This site on a lipocalin-like protein from Sphingobacterium poses a problem of mixed chemistry: its strands carry greasy side chains alongside charged ones, so a binder has to cover nonpolar surface without burying charges unpartnered. The binder here is a 115-residue nanobody. Nobody has measured its binding, and all the structures and outcomes are computed predictions.

Target: MNLYRLIILVFSVLLLSSHAQQNPIHKKWKLVAEEITYFNFDNTRYEESRDRLDSIKNETVLFLPNGSFKSSDGDGSYKIIKDSVHLFLNGSTVSLKYELKNSKLVMERHIKESRFIIRSKLYLE

Starting nanobody: QLQLVESGGGLVQAGGSMRLSCAASRNISRDEVGWHRQAPGKQRELVAKIYYEIINYADSVKGRFTISRDNTKNTVYLQMNSLKVEDTAVYYCAALADWVTRQYWGQGTQVTVSS

Modelled complex:
Amino acid sequence: MNLYRLIILVFSVLLLSSHAQQNPIHKKWKLVAEEITYFNFDNTRYEESRDRLDSIKNETVLFLPNGSFKSSDGDGSYKIIKDSVHLFLNGSTVSLKYELKNSKLVMERHIKESRFIIRSKLYLE
Amino acid sequence: QLQLVESGGGLVQAGGSMRLSCAASRNISRDEVGWHRQAPGKQRELVAKIYYEIINYADSVKGRFTISRDNTKNTVYLQMNSLKVEDTAVYYCAALADWVTRQYWGQGTQVTVSS
Repeated sequence: MNLYRLIILVFSVLLLSSHAQQNPIHKKWKLVAEEITYFNFDNTRYEESRDRLDSIKNETVLFLPNGSFKSSDGDGSYKIIKDSVHLFLNGSTVSLKYELKNSKLVMERHIKESRFIIRSKLYLE
Repeated sequence: QLQLVESGGGLVQAGGSMRLSCAASRNISRDEVGWHRQAPGKQRELVAKIYYEIINYADSVKGRFTISRDNTKNTVYLQMNSLKVEDTAVYYCAALADWVTRQYWGQGTQVTVSS
């Protein structure tokens, strides 16, 4: 069957392409900065004068293809689901939205407090 | 491998003031950092903690103690005013490293409040 053979061939190529794909996150990253911004619960900006950008030095994280990570503060495991990295360590989970562009990694999470939301963006190179 | 070193402890008269410092070996802006104390024969208790702009105090020190942070110096402070004899304890700096959910402790500094 020509159609059946074509379907098998296309599926095999897709499997090989998926299997050979390398995730650019699999490298050692240096943390370089943290940006802090504040939001009201309706996602409007809260007190913009509190915004800050903090330099980070001597901190690294390595994401390994086997699902483990190594960092300057300790090691654990991780999973990538859609646009998020989920870190599993010491019985806890830390979830960060991530974006990879031009060999730079940005990881973001939100910390809900009783009066506002804190957005932490980590810049890695 | 976050290292914490406390300083500023000593002997002080009741009603006096003292400032403790906790110097960290790296940037701690994204960590939860706090002061704990342990009086003789008692369990260690939280005194104050700071996480970004979020500050919490034990009821016994509210209005007398102030925690603050200087991220440019990787240092957290505990300003202790109106000291009482019952504030006598070893004071420990502790940090919860955000990425690894791991608690790091300093060696402690003795605070003694005499009547």

Numbering is sequential along each chain, with no antibody scheme. Each variant makes one swap in the parent, meaning the best design so far.

The Y52F variant is predicted to be a worse binder than the parent. In CDR2, Y52 hydrogen-bonds to target E34 and rests against target I36, I111 and I118. Phenylalanine lacks the hydroxyl for that bond, a plausible cause, though the variant has no reliable pose to check.

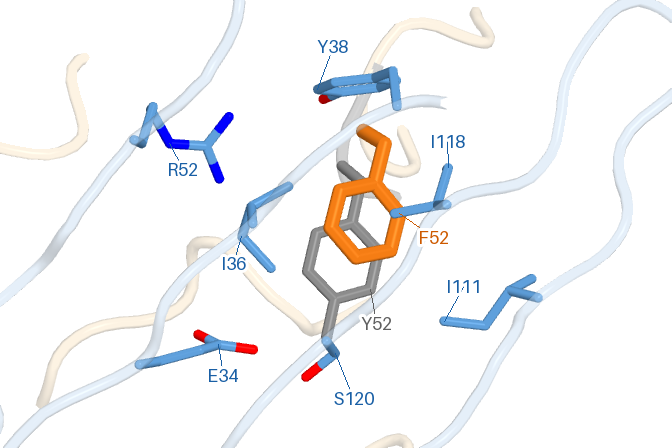
Y52F near target E34, I36, I111 and I118, with the old side chain gray, the new one orange and target residues blue. These views use one predicted model apiece and draw its polar contacts as dashes; the description keeps to bonds found in a majority of the models.

The V100I variant is expected to bind less avidly than the parent. In CDR3, V100 fits against target D73, G74 and L89, with a backbone hydrogen bond to target N90. An extra carbon may crowd that spot, but the isoleucine cannot be placed with confidence.

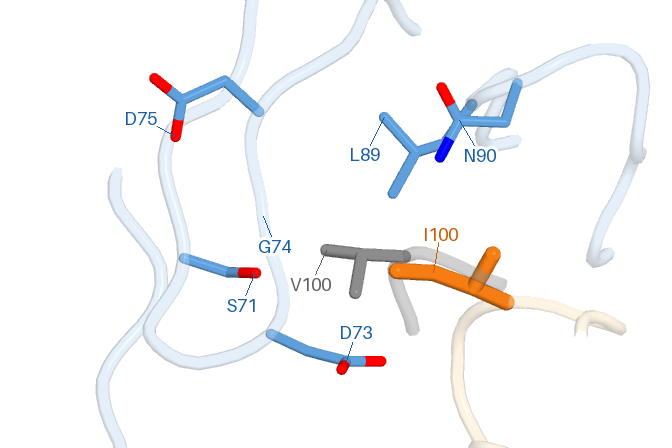
V100I beside target D73, G74, L89 and N90.

In this model, N27V appears to leave binding no better or worse. The CDR1 asparagine hydrogen-bonds to the backbone of target S55, whereas valine only grazes target S55 and E59. That bond seems dispensable, or is offset by a new one from binder Y104 to target D73. The parent keeps N27.

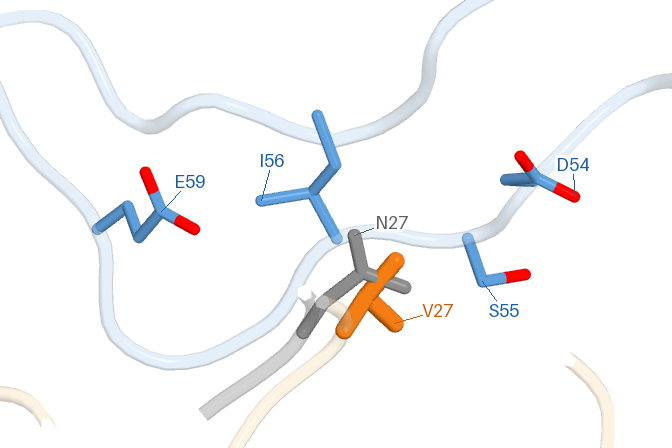
N27V beside target S55 and E59.

As far as predicted binding goes, W99I is detrimental. This CDR3 tryptophan nestles among target L31, V61, L87, M107 and L122, all hydrophobic strand residues. Isoleucine is greasy too but probably too small to span them, and no dependable pose emerges.

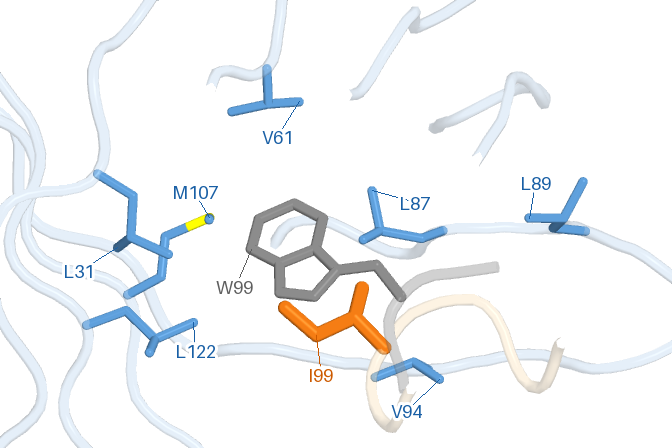
W99I among target L31, V61, L87, M107 and L122.

With I54V, the modelled interaction is reinforced. In CDR2, isoleucine touches target E113, while valine touches both E113 and F116, perhaps because a shorter side chain settles better against that loop. Other contacts shift too, including binder R102 meeting target D73. This variant becomes the parent.

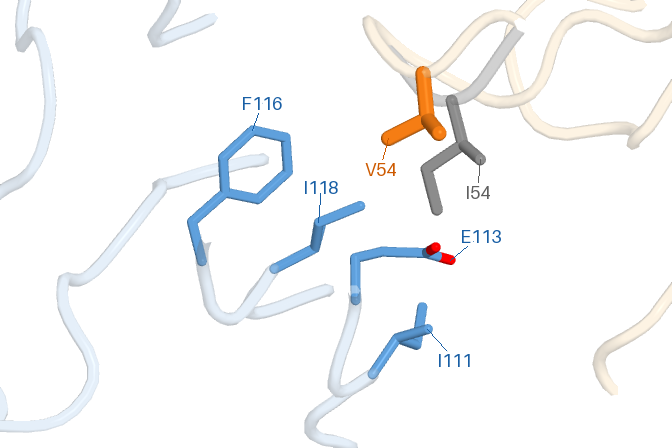
I54V beside target E113 and F116.

After W99V, predicted binding deteriorates sharply. No trustworthy pose replaces the tryptophan's contacts, but valine presumably leaves much of the hydrophobic pocket around target L31 and M107 empty.

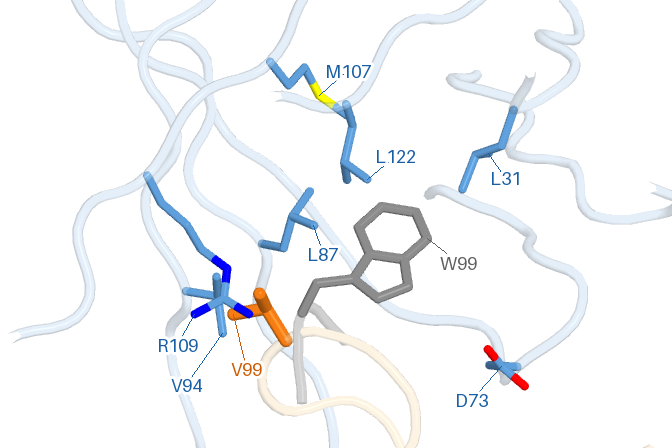
W99V laid onto the parent's pose, near target L31, L87, M107 and L122.

The D98Q variant is predicted to be a better binder than the parent. A CDR3 salt bridge to target R109 becomes a neutral hydrogen bond, and neighbouring W99 trades target L87 for S71. Glutamine may satisfy the arginine while costing less to strip of water than a carboxylate. The swap is carried forward.

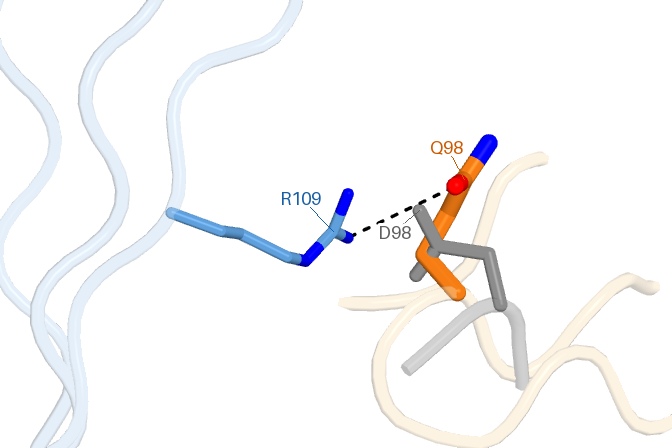
D98Q beside target R109.

The Q98E variant is predicted to bind less avidly than its new parent. Glutamate turns the hydrogen bond to target R109 back into a salt bridge, while binder R30 and Y51 lose some packing. Since glutamate and glutamine are nearly the same shape, and both acids trail the amide, charge seems to matter more than length here.

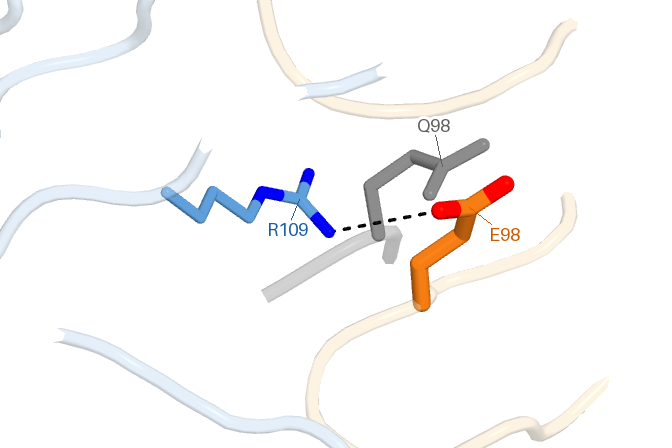
Q98E beside target R109.

In this model, V54G appears to leave the nanobody far worse at binding. Valine lies against target E113 and F116, but glycine hardly reaches E113 and loses F116. The missing side chain, and possibly a floppier CDR2, could account for it.

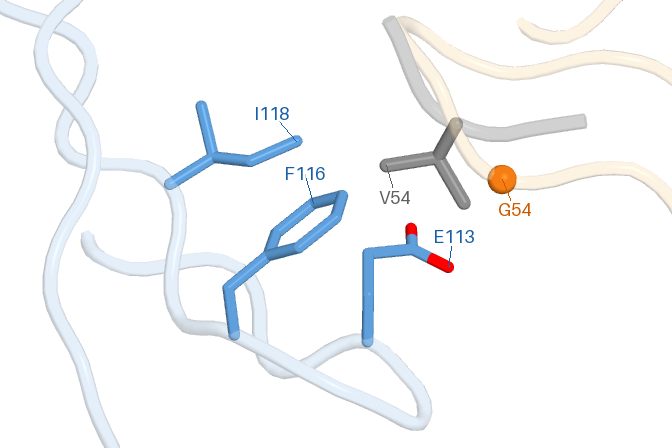
V54G near target E113, F116 and I118.

For predicted binding, E53Q is about neutral. The CDR2 glutamate contacts target Y38 and forms a salt bridge with target R50. Glutamine gives up both but still leans on R50 and hydrogen-bonds to it through the binder backbone. The charge looks optional, and the parent keeps E53.

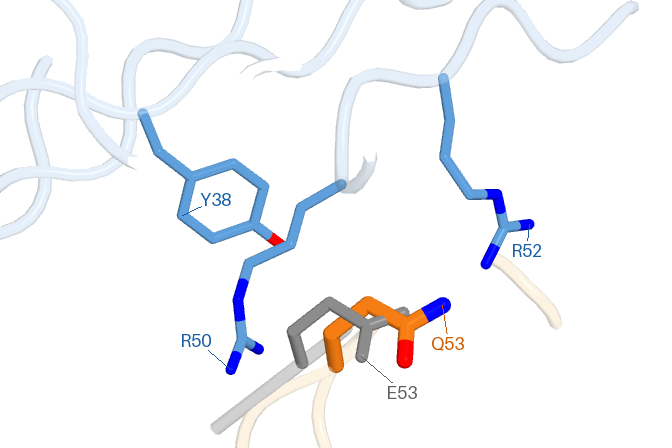
E53Q near target Y38, R50 and R52.

With Y51V, the computed interaction is strengthened. The CDR2 tyrosine hydrogen-bonds to target R109 and covers target I111 and I118, whereas valine merely brushes target E113. Those losses don't explain a gain. The benefit may be indirect, as binder Y52 regains target I118 and binder R26 and R30 form salt bridges with target E59 and D73, respectively. V51 joins the parent.

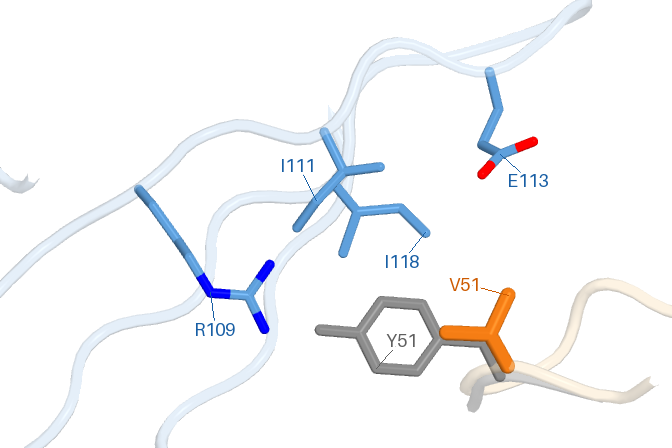
Y51V near target R109, I111, E113 and I118.

After W99R, expected binding falls steeply. In this parent, tryptophan contacts target L31, V61, S71, M107 and L122 and hydrogen-bonds to target D73. Arginine would bring a charge into mostly greasy surroundings, a likely penalty, although its pose is unresolved.

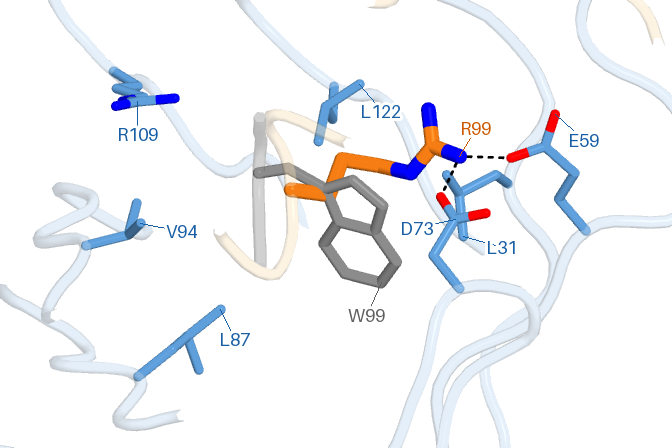
W99R near target L31, D73, R109 and L122.

The Y104K variant is predicted to be a far worse binder than the parent. The CDR3 tyrosine hydrogen-bonds to target D73, while lysine finds no lasting partner. The salt bridges gained with Y51V also disappear, so Y104 may help hold a wider polar network in place.

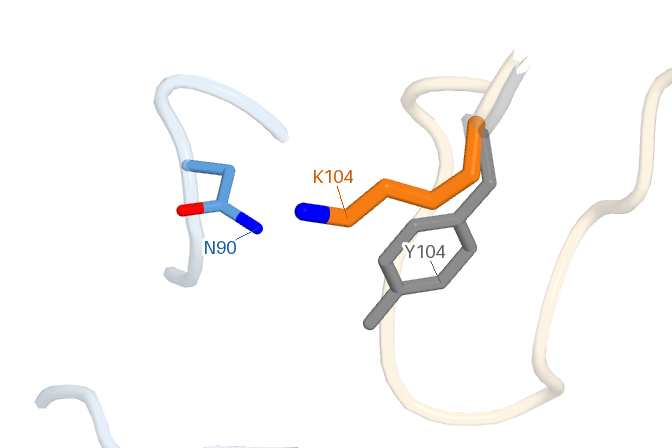
Y104K near target N90, with the parent laid onto the variant's pose.

The V54H variant is expected to bind much less avidly than the parent. Histidine keeps valine's contact with target F116 but loses target E113. With isoleucine and glycine also behind valine, this position seems to suit a compact nonpolar side chain.

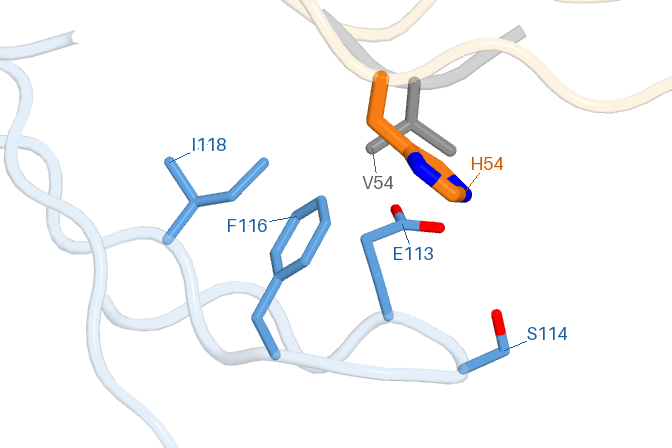
V54H near target E113, S114 and F116.

In this model, W99L appears to leave binding far weaker. Leucine touches target L87 and L96 in place of the broad surface that tryptophan covers, and it cannot hydrogen-bond to target D73. Hydrophobicity alone is apparently not enough.

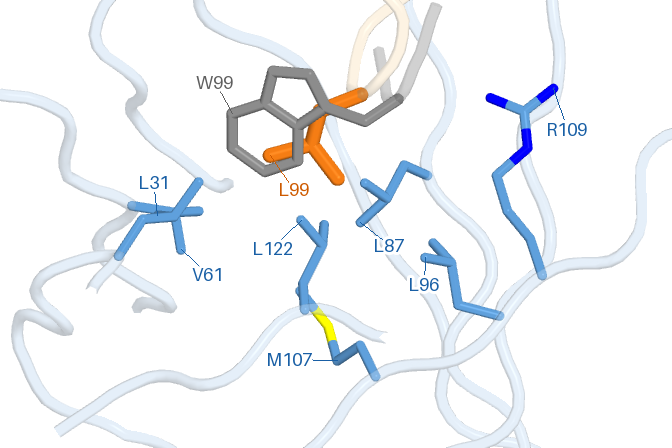
W99L among target L31, L87, L96 and M107.

As far as modelled binding goes, R26M is highly detrimental. This CDR1 arginine forms salt bridges with target E59 and D73. Methionine offers much of the length without the charge, which suggests that the pairing matters, though the variant's placement is uncertain.

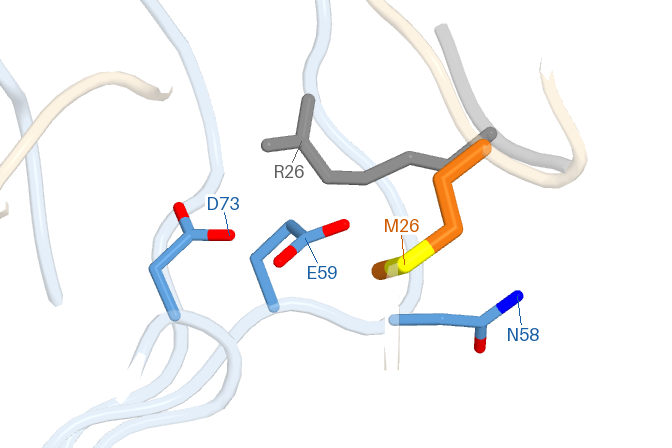
R26M laid onto the parent's pose, near target E59 and D73.

With W99K, the predicted interaction is badly undermined. There is no convincing pose to inspect, but a flexible, charged chain is probably a poor substitute for a flat ring against target L31, V61, M107 and L122.

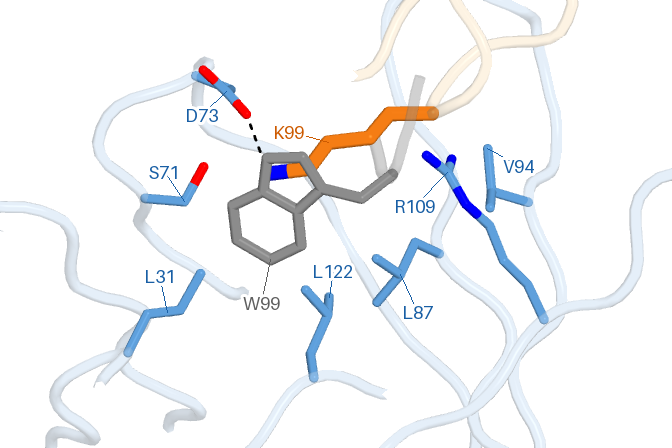
W99K near target L31, S71, D73 and L122.

After T101G, predicted binding improves. Threonine rests against target S92, whereas glycine hydrogen-bonds to it through the backbone. Dropping the side chain may let CDR3 bend or approach more comfortably. Elsewhere, binder R30 switches a salt bridge from target D73 to E34, and binder Y52 recovers target I111. The swap is kept.

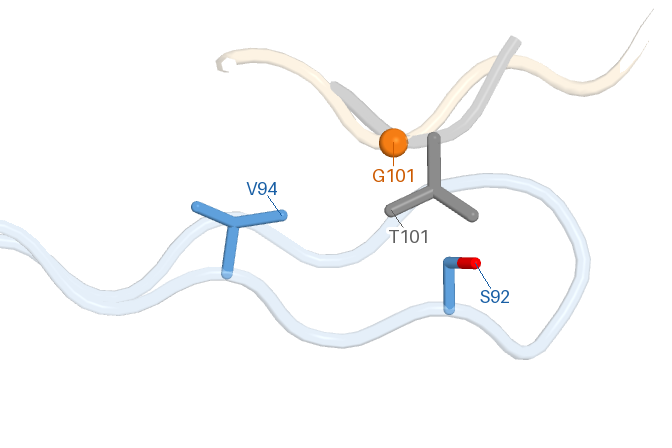
T101G beside target S92 and V94.

The best design overall carries Y51V, I54V, D98Q and T101G. It is predicted to bind far better than the start, with a confidently modelled interface.

Final nanobody: QLQLVESGGGLVQAGGSMRLSCAASRNISRDEVGWHRQAPGKQRELVAKIVYEVINYADSVKGRFTISRDNTKNTVYLQMNSLKVEDTAVYYCAALAQWVGRQYWGQGTQVTVSS

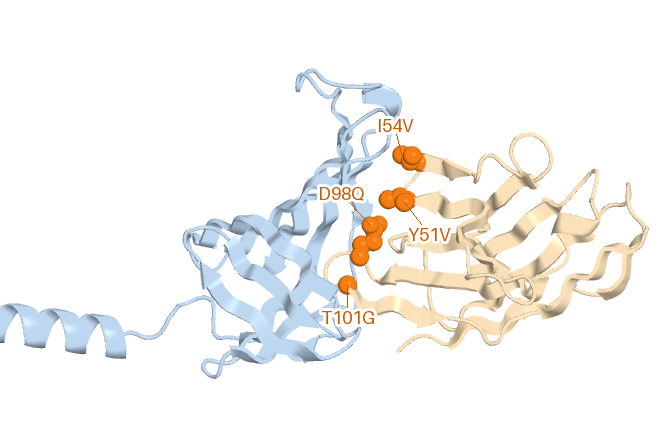
The final complex, with the target pale blue, the binder pale orange and the side chains that differ from the start as orange spheres.

For this target, the predictions favor a binder built around W99 in the hydrophobic pocket, with Y52 pairing a hydroxyl with target E34 and a ring with the nearby isoleucines. Near target D73, they favor the binder's positively charged R26 and hydrogen-bonding Y104. Around those anchors, they prefer valine at binder positions 51, 54 and 100, glycine at 101, and neutral glutamine at 98, while 27 and 53 tolerate the swaps tried.

They weigh against aliphatic or positively charged replacements at 99, an acid at 98, extra bulk at 100, and going either larger or smaller at 54. Each salt bridge needs judging in its own setting, since the modelled charge appears valuable at binder position 26, optional at 53 and a liability at 98.